# Fitting a minibinder to the side of a helical bundle

The side of a helical bundle poses an awkward chemical problem: small nonpolar patches lie among charged side chains, and a binder must compete with water for both. Here the target was a four helix bundle protein from a Verrucomicrobiota bacterium, and the binder an 88-residue miniprotein facing it with three strands, a loop and its second helix. All structures and outcomes were computed, and none was confirmed by experiment.

Target sequence: MKTKGTATALLGGLMEPLGRCLTTASAREILAVRADDSSRRRVEELADKCNSGTLSPEERAEYQLWVEVGDCVALLQAKARRYLADQPAA

Starting binder: MSFVEELAERLEELLDEIEEEYPDIELEVSASELSENTVEVRIRIENKKTGVTINLPIFVNALESLERHLEVIRLLVEYNIEEIEEAQ

Backbone model:
């Protein structure tokens, strides 16, 4: 598989195979995933610097990485939420 | 029309559709070119009842399918809306 552009576009192409791996237990675990407090604060700091135009080149690479990872996790969580919503009540 | 302009137009149409489904939510979009083929899209998601706002940055590649990106963006936006509506 060739990577082209963004991690979210790549992950979008993998959503069907990943969806076949879901169970009620794994979907709940995916939805529980959270960044720890220090990571969340770092991302917020980088976002503020991005808005003010003060990101260094290294910080810009770090910001893009955090954003893409977060979006990938959110995509998986969206699938997990949909999976649980489609399950019959036990 | 440039890629960025087409992307912005399509995103505004998509976001208008979503706002119709979620009457308590306001969406705004901006796009800026990060590099030759990479655009950063920023979507502001606001719950008008609570004032809670999320800024959702998404990177889009001009060489990838625009339709694929729009599908991904819809999923991400809707997921984030559901999160801020359920957070009480």
């Amino acid at each position: 598989m060739k990577t082209k552009g963004t991690a979210t576009a790549l992950l979008g192409g993998l959503m069907e195979p990943l969806g076949r791996c879901l169970t009620t237990a794994s979907a709940r675990e995916i939805l529980a995933v959270r960044a720890d407090d220090s990571s969340r604060r770092r991302v917020e700091e980088l976002a503020d610097k991005c808005n003010s135009g003060t990101l260094s080149p290294e910080e810009r690479a770090e910001y893009q990485l955090w954003v893409e990872v977060g979006d990938c996790v959110a995509l998986l969580q969206a699938k997990a939420r949909r999976y649980l919503a489609d399950q019959p009540a036990a | 029309m440039s890629f960025v302009e087409e992307l912005a137009e399509r995103l505004e149409e998509l976001l208008d559709e979503i706002e119709e489904e979620y009457p308590d939510i306001e969406l705004e979009v901006s796009a800026s070119e990060l590099s030759e083929n990479t655009v950063e899209v920023r979507i502001r998601i606001e719950n008008k009842k609570t004032g809670v706002t999320i800024n959702l940055p998404i990177f889009v590649n001009a060489l990838e399918s625009l339709e694929r990106h729009l599908e991904v963006i819809r999923l991400l936006v809707e997921y984030n809306i559901e999160e801020i509506e359920e957070a009480q």

Each round altered the running best, and its changes were carried forward only if the prediction improved. Residues belong to the binder unless marked as the target's.

## The strands and the second helix

Round 1 tried Arg42→Tyr/Leu75→Tyr/Glu86→Gln, and predicted affinity decreased sharply. On the second strand, Arg42 had hydrogen-bonded to target Asn51 and Tyr63; on the helix, Leu75 had rested against target Leu75 and Glu86 had paired with target Arg81. The variant could not be placed reliably, leaving the responsible change unknown.

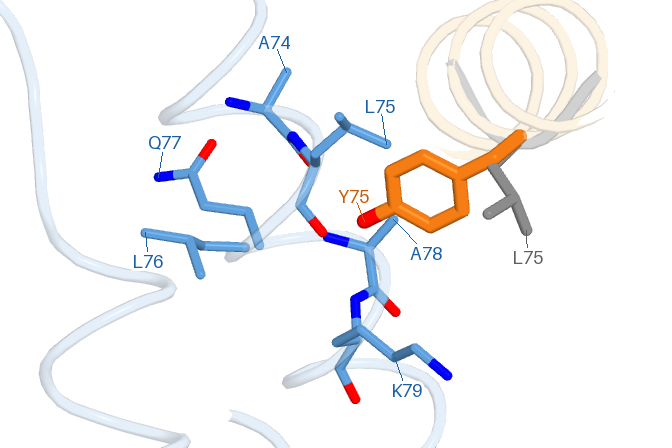
Leu75→Tyr overlaid on the earlier pose near target Leu75 and Ala78, with the old side chain gray, the new one orange and target residues blue. Throughout, dashed lines are the polar contacts of just the one model drawn; some don't hold up in repeat predictions, and the text doesn't count them.

Round 2, Arg42→Glu/Leu56→Gln/Glu64→Ala, was far less likely to bind, by the model. It reversed the charge facing target Asn51 and Tyr63, made a third-strand residue near target Asp71 polar, and shortened a loop side chain that had lain on target Ala9. No dependable pose emerged.

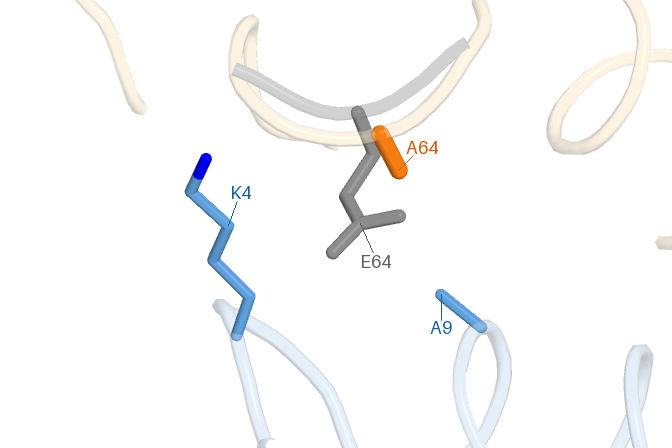
Glu64→Ala on the earlier pose, beside target Lys4 and Ala9.

In round 3, Ser32→Gln/Ser35→Asp/Val72→Ile was predicted to improve binding and became the running best. Neither first-strand serine had held a steady contact, whereas Gln32 grazed target Cys50 and Asp35 formed a salt bridge with target Arg60. On the helix, Ile72 kept valine's contact with target Leu75 and also reached target Thr8. Together these gains plausibly outweighed Asn61 losing its hold on target Gly5.

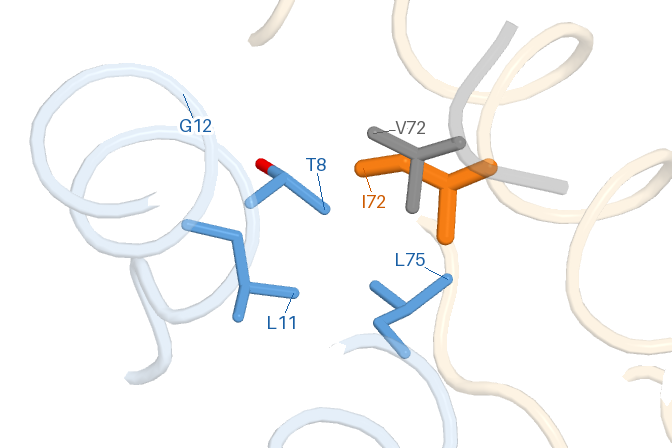
Val72→Ile among target Thr8, Leu11, Gly12 and Leu75.

## The polar edges and the middle of the face

Round 4 introduced Glu64→Trp/Glu82→Gly/Glu83→His, for a much lower predicted affinity. Both helix glutamates had formed salt bridges with target Arg81, while Glu64 had skimmed target Thr6, Thr8 and Ala9. Without a trustworthy pose, lost charge pairing, a helix loosened by glycine and a crowded loop all remained possible causes.

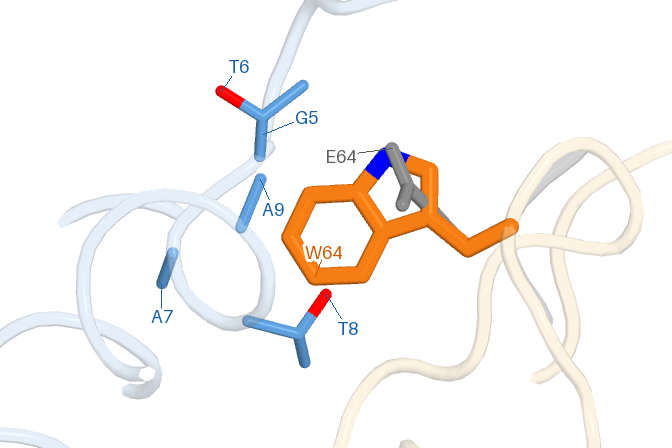
Glu64→Trp on the earlier pose, along target Gly5 to Ala9.

With Glu40→His/Arg42→Asn/Glu82→Leu in round 5, predicted affinity hardly moved. Glu40's hydrogen bond to target Tyr63 gave way to a glancing contact, Asn42 lost the arginine's hydrogen bonds, and Leu82 lay against target Arg81 without a salt bridge. Leu34 gained a backbone hydrogen bond to target Arg60, so the losses were apparently either cheap or offset.

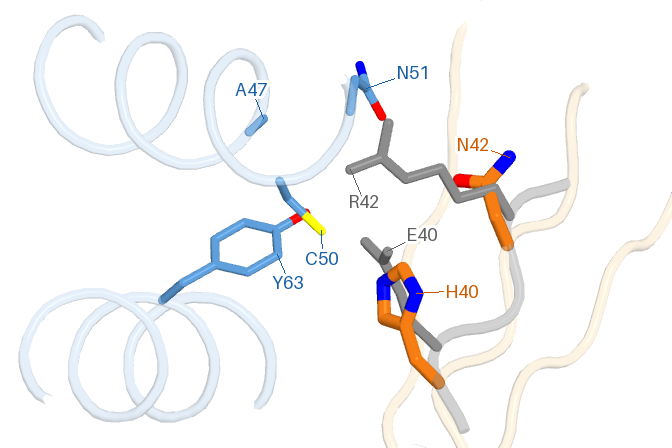
Glu40→His/Arg42→Asn facing target Ala47, Cys50, Asn51 and Tyr63.

Leu34→Ile/Ile58→Leu/Leu76→Gln, in round 6, was predicted to destabilize the complex severely. Leu34 had leaned on target Arg60, Ile58 had brushed target Val67 and Asp71, and Leu76 had covered target Asp71, Ala74 and Leu75. The new placement was uncertain, but with the other changes merely swapping isomers, suspicion fell on putting an amide against that largely nonpolar patch.

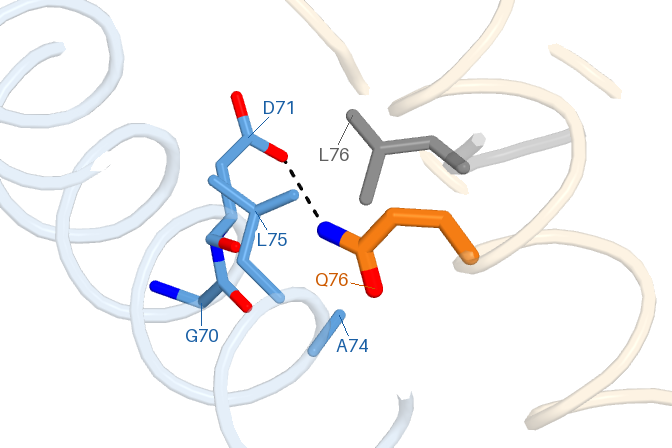
Leu76→Gln near target Gly70, Asp71, Ala74 and Leu75.

Round 7 tested Glu40→Lys/Glu64→Asp/Leu75→Val, which left the design about as likely to bind, by the model. Lys40 lay along target Cys50 and Tyr63 without glutamate's hydrogen bond, Asp64 bonded to the backbone of target Thr6, and Val75 still met target Leu75. Arg42's hydrogen bonds again vanished at no evident net cost.

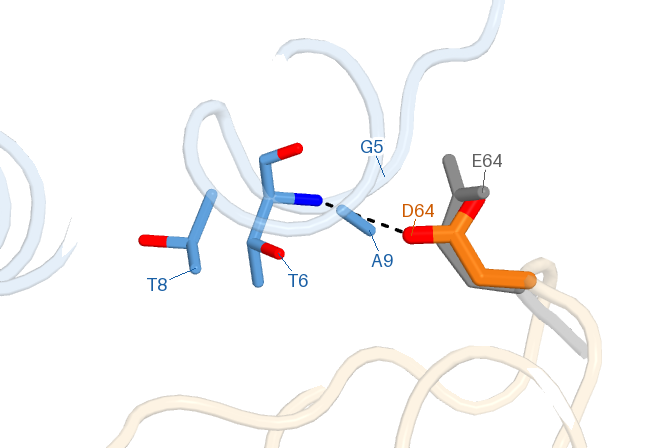
Glu64→Asp beside target Gly5, Thr6, Thr8 and Ala9.

## Along the second helix

In round 8, Pro57→Val/Tyr79→Glu lowered predicted affinity. Val57 preserved proline's contact with target Val67. Tyr79 had spanned target Ala74, Gln77, Ala78 and Arg81; Glu79 no longer reached the first of these and formed a salt bridge with the arginine as Glu82 lost its own. Ring packing seemed to have been sacrificed merely to relocate a charge pair.

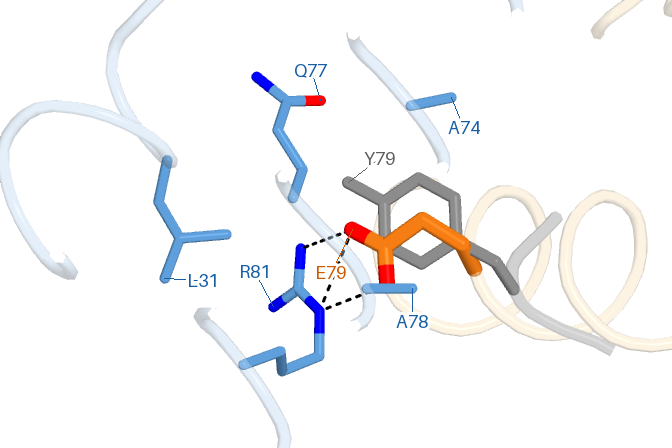
Tyr79→Glu among target Leu31, Ala74, Gln77, Ala78 and Arg81.

Round 9 paired Leu75→Gln/Leu76→Tyr and was predicted to impair binding greatly. Both leucines had touched target Leu75, with Leu76 also seated on target Asp71 and Ala74. Tyrosine may have been too bulky for that seat, although there was no reliable structure to show it.

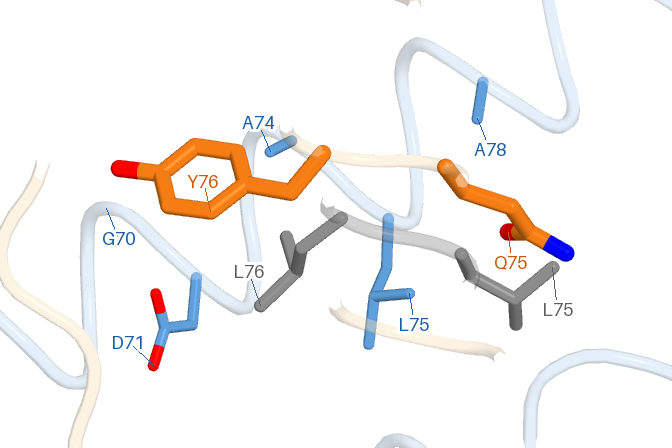
Leu75→Gln/Leu76→Tyr opposite target Asp71, Ala74, Leu75 and Ala78.

After Leu63→Met/Ile72→Gly/Glu86→Trp in round 10, predicted affinity decreased. Gly72 kept only a trace of isoleucine's contact with target Thr8 and Leu75, Met63 found no steady partner, and Glu40 and Arg42 lost contacts with target Tyr63. Trp86 settled against target Arg81, presumably too little to repay those losses and glycine's poor helix propensity.

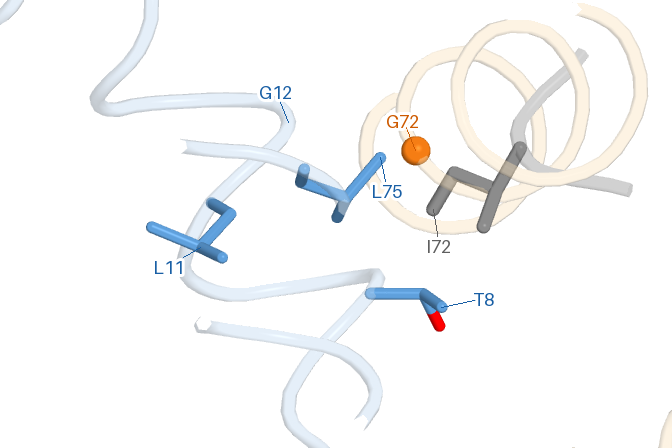
Ile72→Gly near target Thr8, Leu11, Gly12 and Leu75.

Round 11 combined Ile72→Met/Leu76→Phe/Tyr79→Ser, making binding far less likely, by the model. The original side chains had formed a ridge running from target Thr8 past target Leu75 to target Arg81. Reshaping all of it at once left no credible pose and no way to divide the blame.

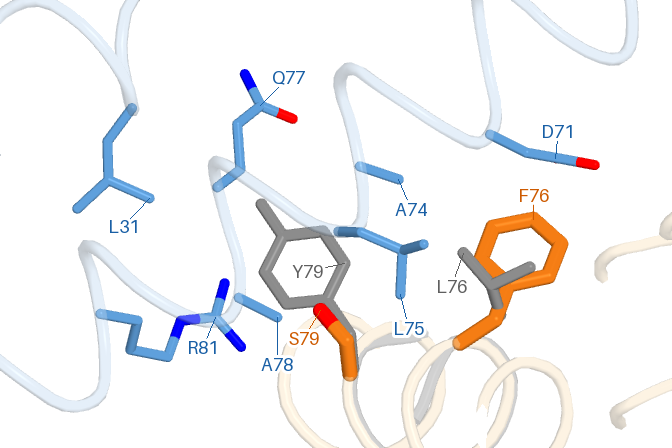
Leu76→Phe/Tyr79→Ser on the earlier pose, against target Asp71, Ala74, Leu75 and Arg81.

## The third strand, the loop and the neighbouring helix

Round 12 brought Phe59→Asp/Glu64→Tyr/Glu82→Ala, and predicted affinity fell steeply. From the third strand, Phe59 had covered target Tyr63, Gln64, Val67 and Glu68. Aspartate would put a charge beside that valine and glutamate, while Ala82 could not pair with target Arg81. Either might explain the result, as might the bulkier loop, but the variant's position was unresolved.

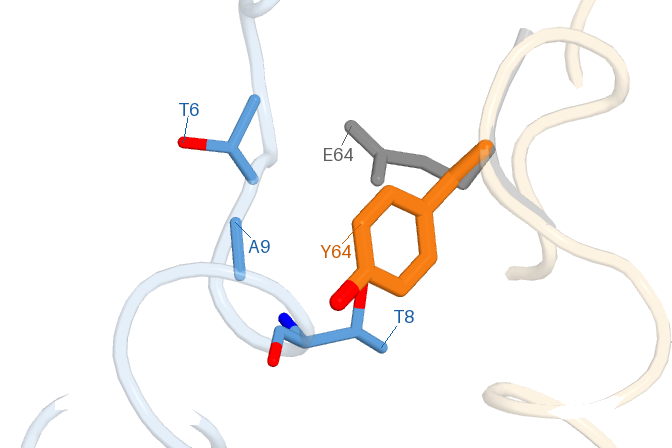
Glu64→Tyr on the earlier pose, near target Thr6, Thr8 and Ala9.

In round 13, Glu40→His/Asn61→Ser/Tyr79→Phe was predicted to stabilize the complex and was kept. Phe79 gave up tyrosine's hydrogen bond to target Gln77 but retained the ring contacts and reached target Leu31, suggesting that this patch suited a plain hydrocarbon ring. His40 maintained the hydrogen bond to target Tyr63 and added target Cys50, while Ser61 stayed peripheral. Elsewhere Arg68 met target Ala9 and Arg42 lost hydrogen bonds. No single change could claim the gain.

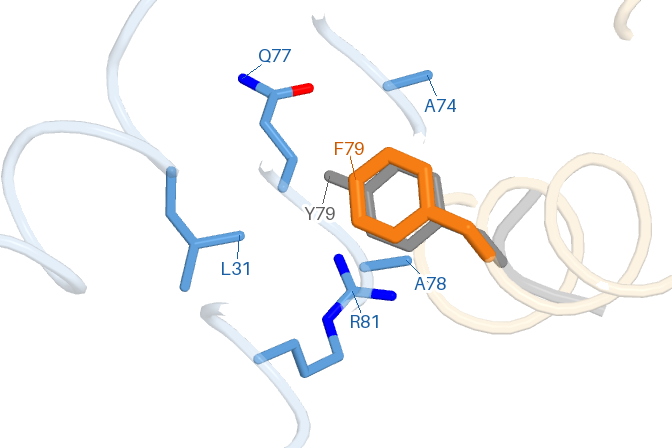
Tyr79→Phe among target Leu31, Ala74, Gln77, Ala78 and Arg81.

Round 14 tried Ile58→Val/Leu75→Glu; predicted affinity increased, and both changes joined the running best. Val58 grazed target Val67 and Asp71 as isoleucine had, Glu75 still rested on target Leu75, and Glu64 lost a hydrogen bond to the backbone of target Gly5. These contacts did not explain the improvement.

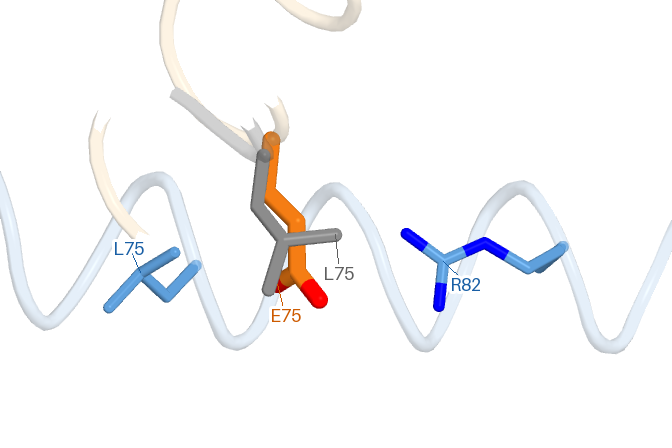
Leu75→Glu beside target Leu75 and Arg82.

Leu56→Trp/Glu64→Arg/Phe79→Gln, in round 15, was predicted to impair binding. Trp56 gained packing against target Gly70 and Ala74 and a hydrogen bond to target Asp71, while Arg64 kept target Ala9 but lost target Thr3. Gln79 hydrogen-bonded to target Gln77 and Arg81 yet left target Leu31, and Glu82's salt bridge disappeared. As in round 8, new polar contacts apparently could not replace the ring.

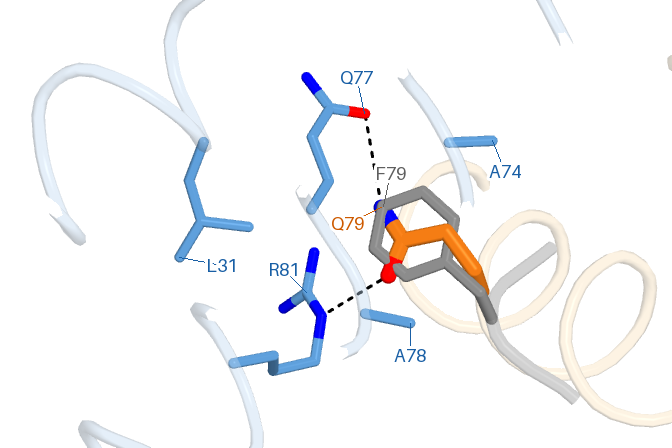
Phe79→Gln facing target Leu31, Ala74, Gln77, Ala78 and Arg81.

Round 16, Pro57→Val/Glu64→Phe/Phe79→Asp, gave a far lower predicted affinity. Pro57 had touched target Val67, Glu64 target Thr3 and Ala9, and Phe79 the patch around target Ala74 and Ala78. No convincing complex emerged, but a short carboxylate, costly to strip of water, seemed a poor match for those alanines.

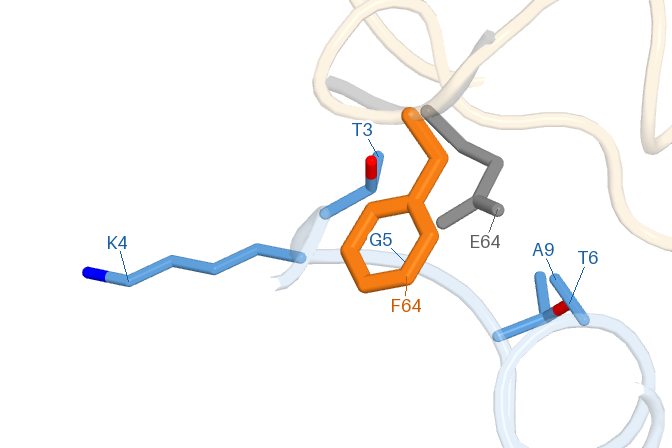
Glu64→Phe on the earlier pose, near target Thr3 to Thr6 and Ala9.

In round 17, Leu34→Pro/Phe59→Asn/Glu64→Ser was predicted to destabilize the complex greatly. Pro34 lost leucine's contact with target Arg60, and Ser64 only skimmed the surface. Asn59 hydrogen-bonded to target Glu68 and the backbone of target Gln64 but gave up target Tyr63, which His40 also left. Loss of the ring, or a strand distorted by proline, may have shifted the sheet.

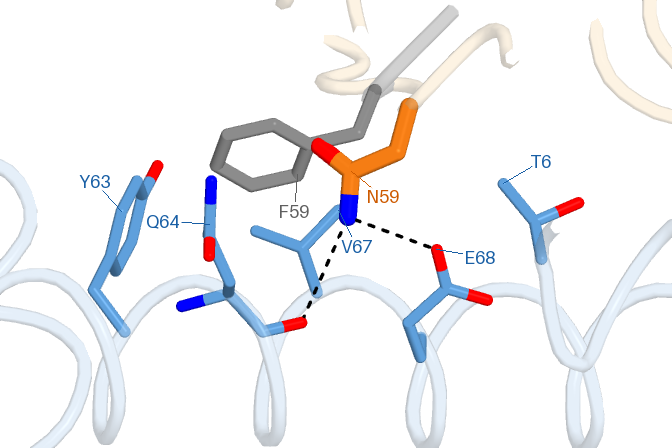
Phe59→Asn among target Thr6, Tyr63, Gln64, Val67 and Glu68.

Round 18 tested Arg68→Met/Leu76→Tyr/Phe79→Tyr, which the model found much less likely to bind. Arg68 had only brushed target Ala9 and Gly12, and earlier designs had accommodated Tyr79. Although the pose was indeterminate, this pointed again to tyrosine fitting poorly where Leu76 had met target Asp71, Ala74 and Leu75.

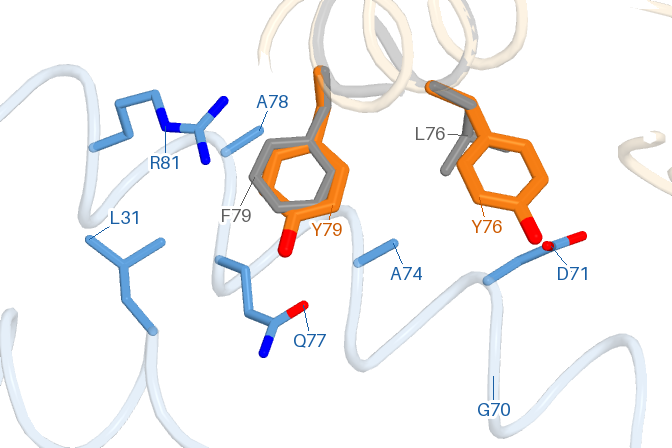
Leu76→Tyr/Phe79→Tyr on the earlier pose, near target Leu31, Asp71, Ala74 and Arg81.

## The first strand

With Ala8→Lys/Ala31→Val/Leu34→Met in round 19, predicted affinity was higher, and the changes were retained. Met34 kept leucine's contact with target Arg60 and added target Cys50, a reach plausible for a longer, flexible side chain. Position 8 on the first helix and position 31 on the first strand had no steady target contact before or after, though they could have acted through the fold.

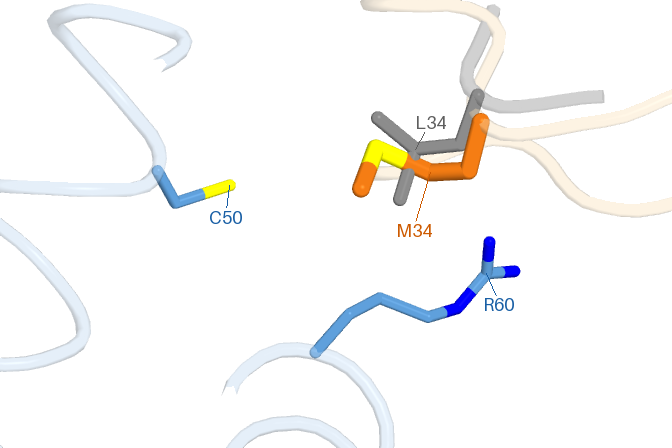
Leu34→Met beside target Cys50 and Arg60.

## The whole interface

The round 19 design was the overall best, with a predicted affinity far above the start's. It carried the changes from rounds 3, 13, 14 and 19.

Final binder: MSFVEELKERLEELLDEIEEEYPDIELEVSVQEMDENTVHVRIRIENKKTGVTINLPVFVSALESLERHLEIIRELVEFNIEEIEEAQ

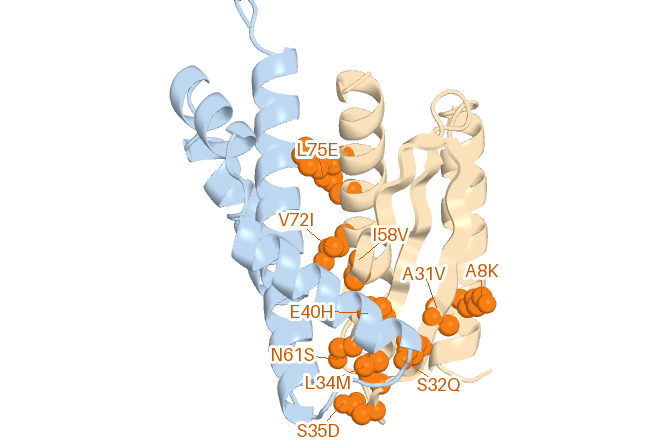
The final complex, with the target pale blue, the binder pale orange and side chains that differ from the start as orange spheres.

The predictions favored a hydrophobic ridge on the second helix: Ile72 against target Thr8 and Leu75, Leu76 over target Asp71, Ala74 and Leu75, and Phe79 across target Leu31, Ala74 and Ala78. Acids completed that end, with Glu82 and Glu83 pairing with target Arg81, and Glu83 also with target Arg34. On the sheet, the favored design placed Pro57 and aromatic Phe59 over target Val67, His40 against target Tyr63, Met34 against target Cys50, and Asp35 opposite target Arg60. Arg42's hydrogen bonds appeared dispensable, and position 75 accepted nonpolar or acidic side chains.

The predictions disfavored glycine at 72, glutamine or an aromatic ring at 76, and small polar or charged replacements for the rings at 59 and 79, even when these made new hydrogen bonds. Every variant without an acid at 64 also fared worse. Since changes always came in groups, each preference remained an inference, but together they favored closely fitted nonpolar side chains in the middle and acids facing the target's arginines at the edges.